Student: Which surface does the binder cover? The target is a bacterial CENP-V/GFA domain-containing protein: MTNPSHEGGCLCGAIRYRAEADAVARTHCHCRSCRLAAGAPSLAWAVFPSAAFRFTRGEPTRYASSPGVTRTFCGRCGSTLTWQDDGEARTIDIASATLDAADAFAPTREIWVAEKLAWDALDPALPHYPGSSRDTQALNR

The starting binder is a nanobody, numbered sequentially along its chain: QVQLVESGGGLVQAEGSLRLSCLVSGDVISYNSLGWYRQAPGKQREFVARINSDDETTYADSVRGRFTISKDNSKKTLYLQMGSLQPEDTAVYYCRLASHGNYWGQGTQVTVSS

Predicted complex (target, then binder):
Amino acid sequence: MTNPSHEGGCLCGAIRYRAEADAVARTHCHCRSCRLAAGAPSLAWAVFPSAAFRFTRGEPTRYASSPGVTRTFCGRCGSTLTWQDDGEARTIDIASATLDAADAFAPTREIWVAEKLAWDALDPALPHYPGSSRDTQALNR
Amino acid sequence: QVQLVESGGGLVQAEGSLRLSCLVSGDVISYNSLGWYRQAPGKQREFVARINSDDETTYADSVRGRFTISKDNSKKTLYLQMGSLQPEDTAVYYCRLASHGNYWGQGTQVTVSS
């Protein structure tokens, strides 16, 4: 079995990481927490097995953004890097735009669209979920 | 639209027991970490107990041995069995589902009289 290797990092280069597996999910999140964390209308995630993920340069800043949830970012330049549910620690979400080959990690679904800014657009070809894509059926095909 | 609705709170004497329930709408209870948090008057909301999608449980030290978290996926219900209650357990208890967004219940009041 091949062991794919994906690398990425923050804007300033102080934090680098590696994921040595395929992404197990790719989402585009519109929830308020992700919007505020990124300072952006939405945030795309690529989900990896935690056992395959490590930081290879630098130490990110950790922020407990809600109970049981840890976000990391670069303390020097501000780039959002990861999200993790401490209770489901077998996976970790990487802000997919920070991957070096980010175009390979296009989202496959729009999530938390109930919290989307009214002026922001959705990809009409993707399924849309009001909350998490595990939580409910898509609003569209 | 996930909704979390707590019930089972009330007034109980010290050393008594209560069972809290949280009805979880949607088909989410099997796939997500769920937990209980509480907020006493004048204090910050604090962790009580968590159960993850593999049924692994975690407890705050202050409740270990007295409280038991469980769930019934077919009834879409999260439970907190509270035993040996003390006045310090008086708080509003909240059900939570961990996610990128925030899913909280409205809370249920537990009051333990001495």
């Amino acid at each position: 079995m091949t062991n794919p290797s994906h690398e990425g990092g923050c804007l300033c280069g102080a934090i680098r990481y590696r994921a040595e597996a395929d992404a197990v999910a790719r989402t585009h999140c519109h929830c308020r927490s992700c919007r505020l964390a990124a300072g952006a209308p939405s945030l795309a995630w690529a989900v990896f097995p935690s056992a395959a993920f490590r930081f290879t340069r630098g130490e990110p800043t950790r922020y407990a953004s809600s109970p049981g949830v840890t976000r990391t970012f670069c303390g020097r330049c501000g780039s959002t890097l990861t999200w993790q549910d401490d209770g489901e620690a077998r996976t970790i979400d990487i802000a997919s735009a920070t991957l070096d080959a980010a175009d390979a990690f296009a989202p496959t679904r729009e999530i938390w669209v109930a919290e989307k800014l009214a002026w922001d657009a959705l990809d009409p070809a993707l399924p849309h979920y009001p909350g998490s894509s595990r939580d409910t059926q898509a609003l569209n095909r | 639209q996930v909704q979390l609705v707590e019930s089972g709170g009330g007034l109980v004497q010290a050393e008594g027991s209560l069972r809290l329930s949280c009805l979880v709408s949607g088909d989410v209870i099997s796939y997500n970490s769920l937990g209980w948090y509480r907020q006493a008057p004048g204090k910050q909301r604090e962790f009580v107990a968590r159960i993850n999608s593999d049924d692994e449980t975690t407890y705050a030290d202050s409740v270990r041995g007295r409280f038991t978290i469980s769930k019934d996926n077919s009834k879409k219900t999260l439970y907190l069995q509270m035993g040996s209650l003390q006045p310090e357990d008086t708080a509003v208890y909240y059900c939570r589902l961990a996610s990128h967004g925030n899913y909280w219940g409205q809370g249920t009041q537990v009051t333990v009289s001495s």

Tutor: It covers a patch of strands, loops and a little helix, including the target's C29, W45, W83 and W112, flanked by P67, E88, R90 and D135. All structures and outcomes here come from computation, not experiment.

Student: The first candidate changes the binder's CDR3: G to S at position 101 and N to R at 102. G101 grazes the target's C31 and W112, and N102 its S33, S66 and W112. Is binding impaired?

Tutor: Yes, severely, by prediction. No reliable pose emerges, so neither mutation can be singled out.

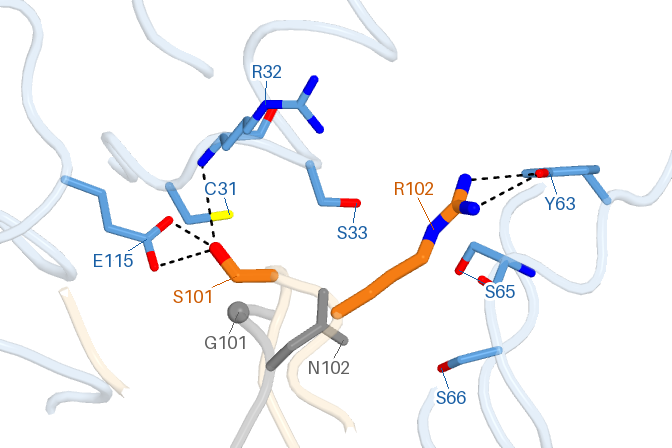
G to S at 101 and N to R at 102 near target C31, S33 and S66, with old side chains gray, new ones orange and target residues blue. The close-ups each come from a single predicted structure, whose polar contacts are dashed; the text goes by what most predictions agree on, which may be fewer bonds.

Student: Verdict on Y to G at position 31, in CDR1, with S to Y at 99, in CDR3? Y31's backbone hydrogen-bonds to the target's R134, and S99 to its W112.

Tutor: Predicted to be detrimental, with the placement uncertain. Tyrosine may crowd position 99, or glycine may loosen CDR1.

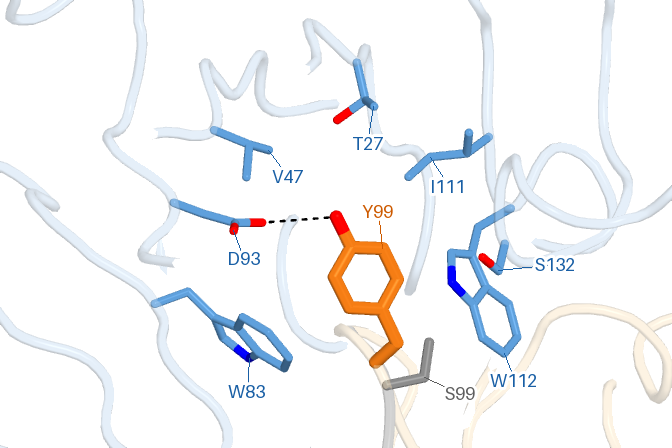
S to Y at 99, with target W83, I111 and W112.

Student: Is R to P at position 50 a help, a hindrance, or neither? This CDR2 arginine only brushes the target's G87.

Tutor: A major hindrance, as modelled, with no trustworthy pose. So slight a contact hardly explains that; proline may distort the binder's own strand.

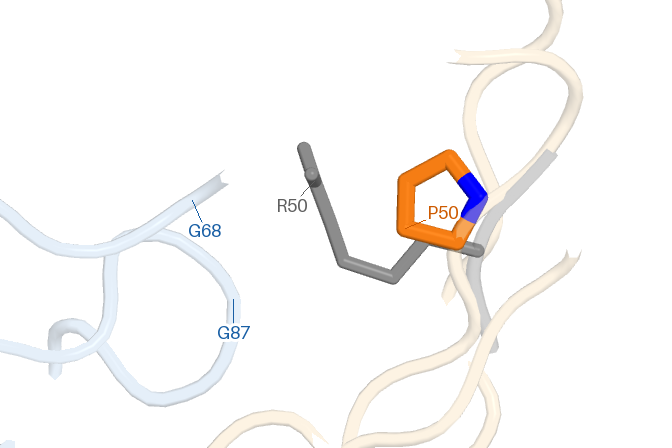
R to P at 50, overlaid on the parent pose, with target G68 and G87.

Student: In CDR3, A98 skims the target's D85, while Y103 rests on W112 and D135 and hydrogen-bonds to D135 and S132's backbone. Do A to Y at 98 and Y to L at 103 impair binding?

Tutor: Yes, they are expected to. Y98 packs against D85, but L103 hardly reaches W112, and the binder's V2 and V28 leave D135. Leucine's lack of a hydroxyl may contribute.

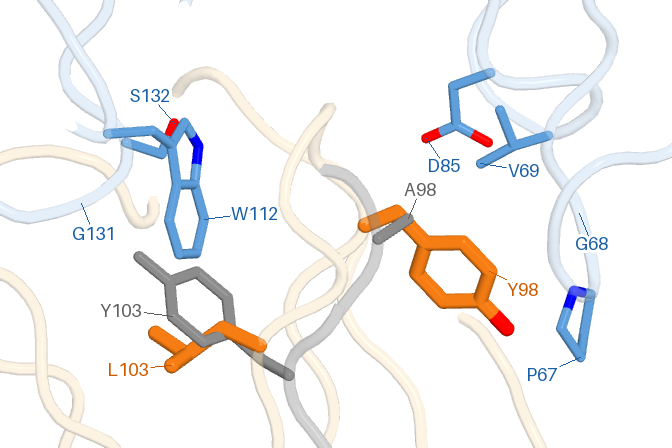
A to Y at 98 and Y to L at 103, with target D85, W112 and S132.

Student: Verdict on H to I at position 100? This CDR3 histidine nestles among the target's C29, C34, W45, W83 and D93, hydrogen-bonding to D93.

Tutor: Strongly detrimental in the prediction, and the pose is unresolved. The pocket probably suits a flat, polar ring, and branched isoleucine offers D93 no hydrogen bond.

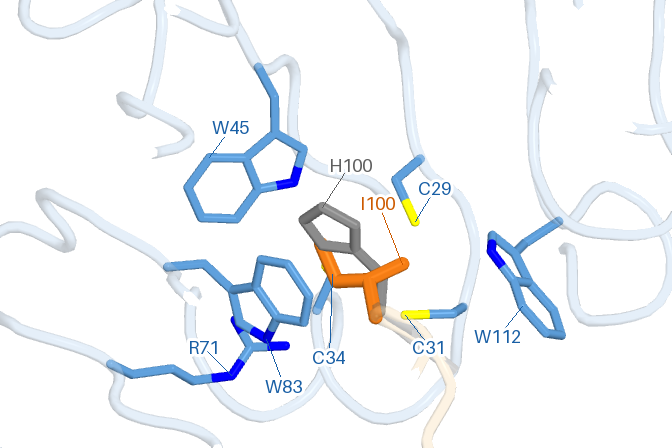
H to I at 100, with target C29, C34, W45 and W83.

Student: What about N to S at position 102, which lightly touches the target's S33, S66 and W112: help, hindrance, or neither?

Tutor: Neither, really, as computed. S102 just grazes S66. Elsewhere, the binder's E56 gains a salt bridge to R90 and S99 packs on W112, while S53 loses its bond to R90. These changes may balance out.

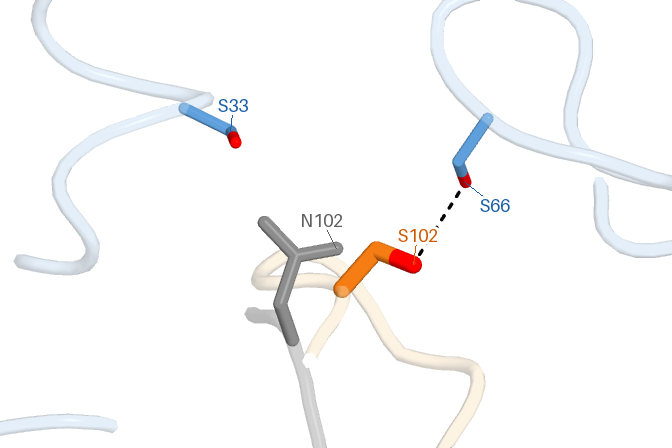
N to S at 102, with target S33 and S66.

Student: Is binding impaired by G to L at position 26 with Y to F at 31? In CDR1, G26 brushes the target's D135, and Y31 has its backbone bond to R134.

Tutor: No, it's predicted to be preserved. The binder shifts, setting L26 against P130 and F31 against R134, D135 and T136, while its V2 and V28 lose D135. This edge seems adaptable.

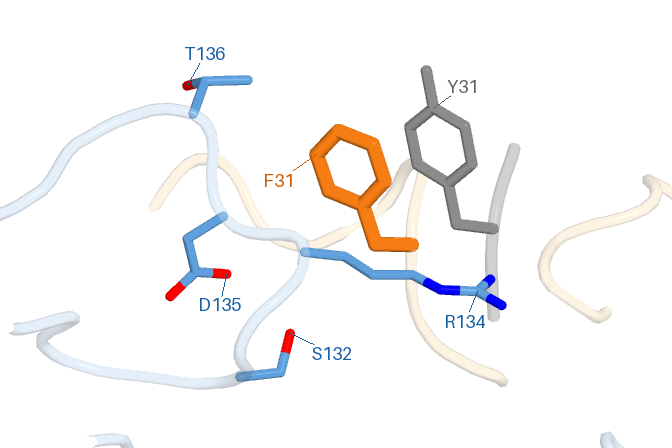
Y to F at 31, with target R134, D135 and T136.

Student: Verdict on H to L at position 100 with Y to N at 103? H100 fills the target's pocket by D93, and Y103 contacts W112, S132 and D135.

Tutor: Detrimental, the prediction says, with no dependable pose. Like isoleucine, leucine cannot hydrogen-bond to D93, though losing the ring at 103 may also matter.

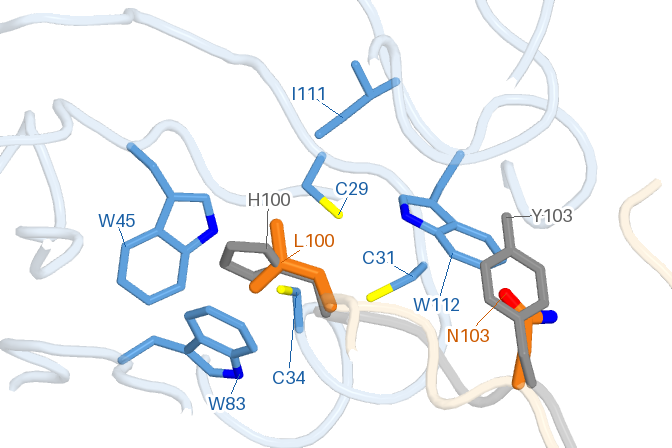
H to L at 100 and Y to N at 103, with target W45, W83 and W112.

Student: Does S to H at position 33 help, hinder, or neither? This CDR1 serine lies loosely against the target's D85, G87 and E88.

Tutor: It's expected to hinder. The placement is doubtful, but a ring may be too bulky beside that loop.

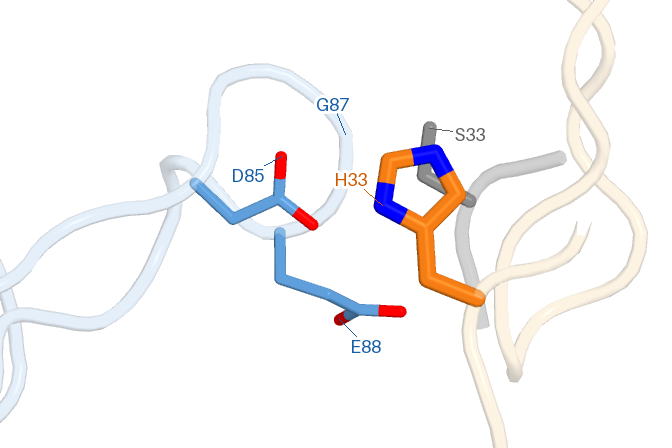
S to H at 33, with target D85, G87 and E88.

Student: Is binding impaired by S to G at position 53? This CDR2 serine hydrogen-bonds to the target's E88 and R90, and reaches E88 through its backbone too.

Tutor: Yes, in the model, and no convincing pose appears. Glycine removes the hydroxyl and probably makes the loop floppier. The parent sequence is still the starting one.

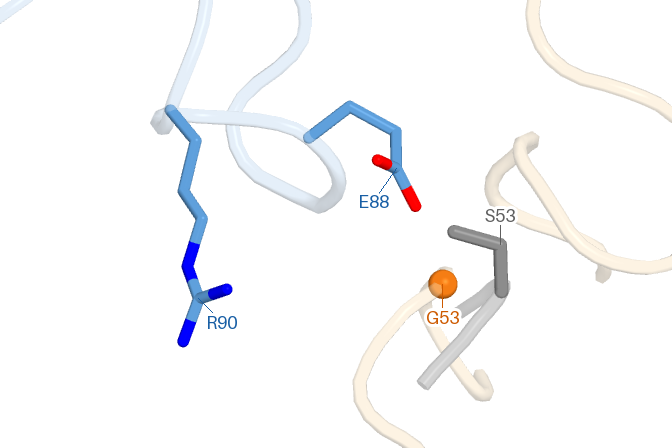
S to G at 53, with target E88 and R90.

Student: Verdict on G to S at position 101 with N to D at 102? The old residues make only glancing contacts, with the target's C31, S33, S66 and W112.

Tutor: Predicted to be beneficial, so this becomes the parent sequence. S101 packs against C31 and W112, D102 hydrogen-bonds to S66, and H100's backbone bonds to R71, outweighing, it seems, contacts lost at D135 and R90. The first candidate also has S101, so aspartate suits 102 far better than arginine, perhaps through size or charge.

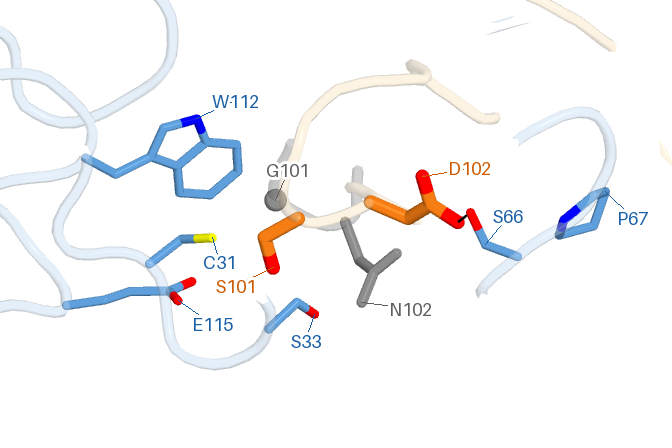
G to S at 101 and N to D at 102, with target C31, S66 and W112.

Student: Could you give me your verdict on N to K at position 32 with N to Y at 52? N32, in CDR1, hydrogen-bonds to the target's S132; N52, in CDR2, rests on G87 and bonds to its backbone.

Tutor: A large hindrance, by prediction, without a credible pose. Either larger side chain might disrupt a short-range hydrogen bond.

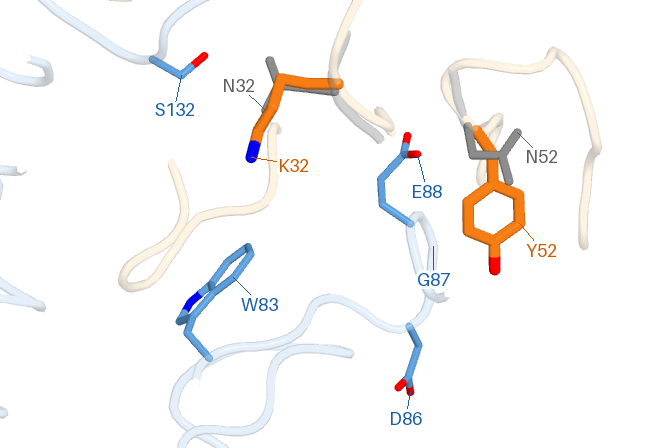
N to K at 32 and N to Y at 52, overlaid on the parent pose, with target G87 and S132.

Student: Do S to D at position 53 and D to E at 54 impair binding? In CDR2, S53 hydrogen-bonds to the target's E88, and D54 forms a salt bridge with R90.

Tutor: Yes, badly, as modelled. The binder moves, neither new residue holds a stable contact, and its Y37, N52 and R96 lose contacts with P67 or G87. Repulsion between D53 and the target's E88 is a plausible cause.

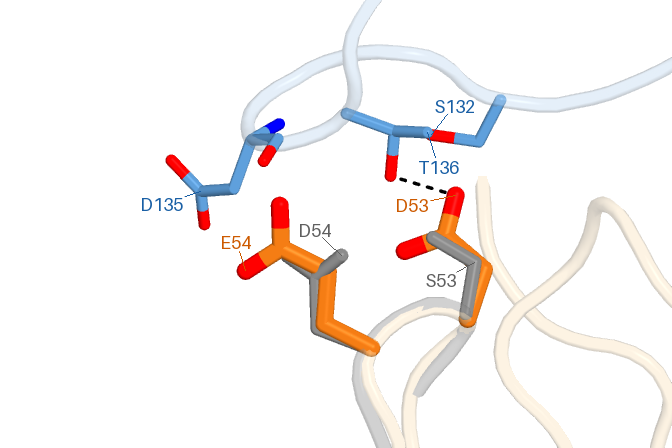
S to D at 53 and D to E at 54, with the parent binder overlaid on the new pose and target S132, D135 and T136.

Student: Verdict on Y to I at position 31 with D to N at 102? Y31 now leans on the target's R134, and D102 hydrogen-bonds to S66.

Tutor: Detrimental, as computed. I31 still packs on R134 and adds a backbone bond, while N102 touches S66 without hydrogen-bonding. That lost bond may be the cost, though isoleucine could share the blame.

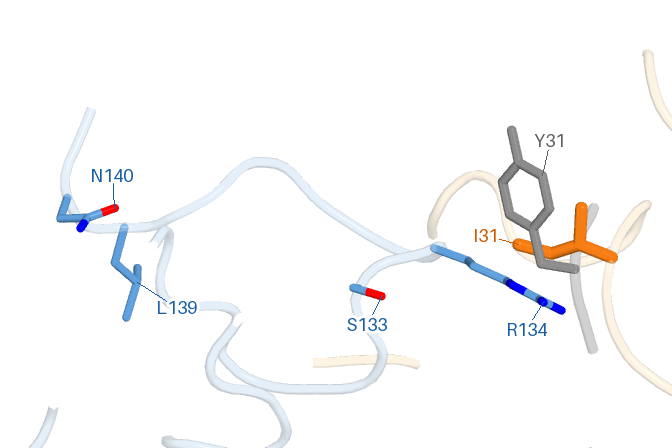
Y to I at 31, with target S133 and R134.

Student: And A to Y at position 98 alone, where alanine just reaches the target's D85: help, hindrance, or neither?

Tutor: A predicted hindrance. Y98 packs against D85, but the pose shifts, and the binder's N52 and S53 lose their bonds to G87 and E88. The ring probably levers CDR2 away, which new packing on W112 and E115 doesn't repay.

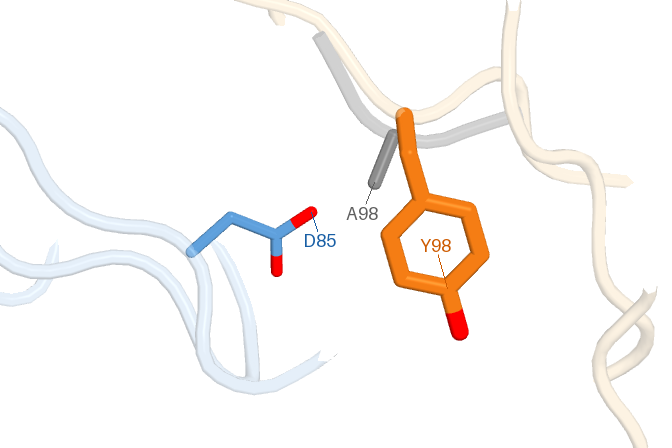
A to Y at 98, with target D85.

Student: Is binding impaired by S to I at position 33 with S to E at 99? S33 skims the target's D85, G87 and E88; S99 packs on and hydrogen-bonds to W112.

Tutor: Yes, heavily, the prediction says, leaving the pose undetermined. Both positions may be short of room, as the earlier bulky replacements suggest.

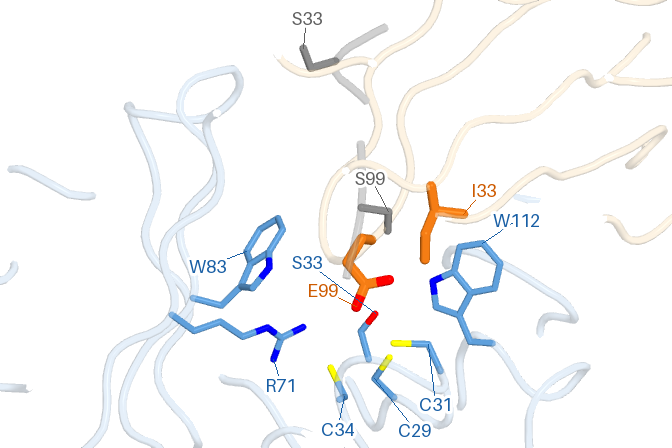
S to I at 33 and S to E at 99, with target C31, W83 and W112.

Student: Verdict on D to Y at position 54, the CDR2 aspartate salt-bridged to the target's R90?

Tutor: Expected to be beneficial, and it joins the parent sequence. Y54 packs against R90. An aromatic face suits arginine's flat, charged end, and removing an acid near the target's E88 may also help.

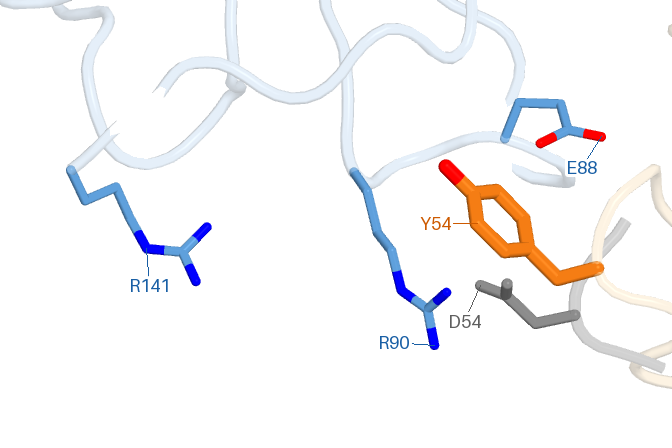
D to Y at 54, with target E88 and R90.

Student: Do S to A at position 99 and Y to H at 103 help, hinder, or neither? Both old residues now rest on the target's W112, and S99 hydrogen-bonds to it and to S132.

Tutor: They help, by prediction, and both are kept. A99 and H103 still pack on W112, while the serine's bonds vanish. The contacts don't explain the gain, and neither mutation can be credited alone.

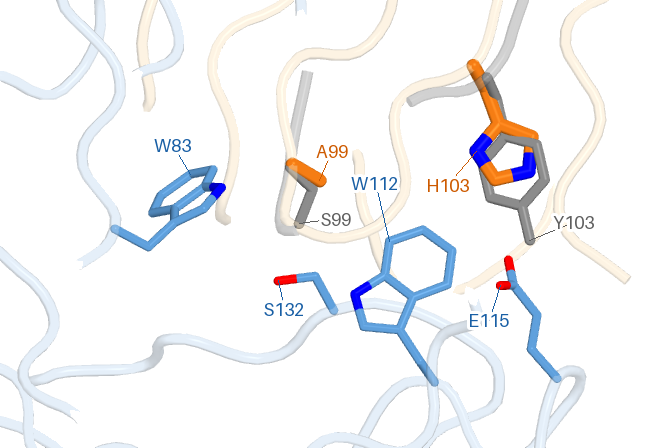
S to A at 99 and Y to H at 103, with target W112 and S132.

Student: Which design is best overall?

Tutor: That one, carrying Y54, A99, S101, D102 and H103. It has a confidently modelled interface and is predicted to bind far better than the start: QVQLVESGGGLVQAEGSLRLSCLVSGDVISYNSLGWYRQAPGKQREFVARINSYDETTYADSVRGRFTISKDNSKKTLYLQMGSLQPEDTAVYYCRLAAHSDHWGQGTQVTVSS

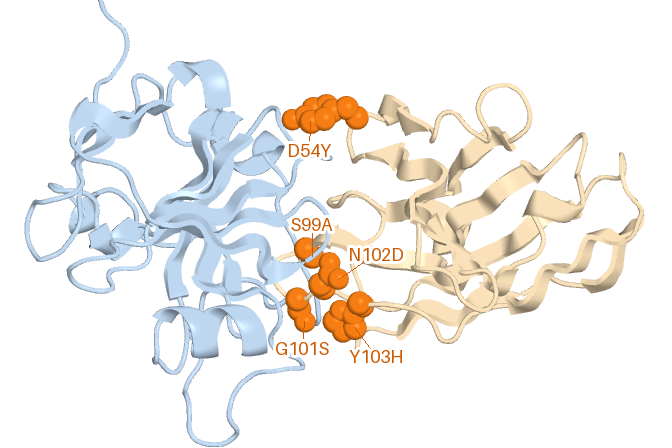
The final complex, target pale blue and binder pale orange, with side chains that differ from the start as orange spheres.

Student: So what does this target want from a binder?

Tutor: The predictions favor histidine at binder position 100, lodged among the target's C29, C34, W45 and W83 and bonded to D93. Around it they favor small residues at 98, 99 and 101, aspartate at 102 for the target's S66, and a ring at 103 against W112, though several of these preferences come from paired mutations. The binder's Y37, R96 and W104, never varied, hold the target's P67.

In CDR2, they favor N52 and S53 hydrogen-bonding to the target's G87 and E88, and tyrosine at 54 against R90. They argue against aliphatic residues at 100, bulk at 33, 98 or 99, arginine at 102, proline at 50, and glycine or, more tentatively, an acid at 53.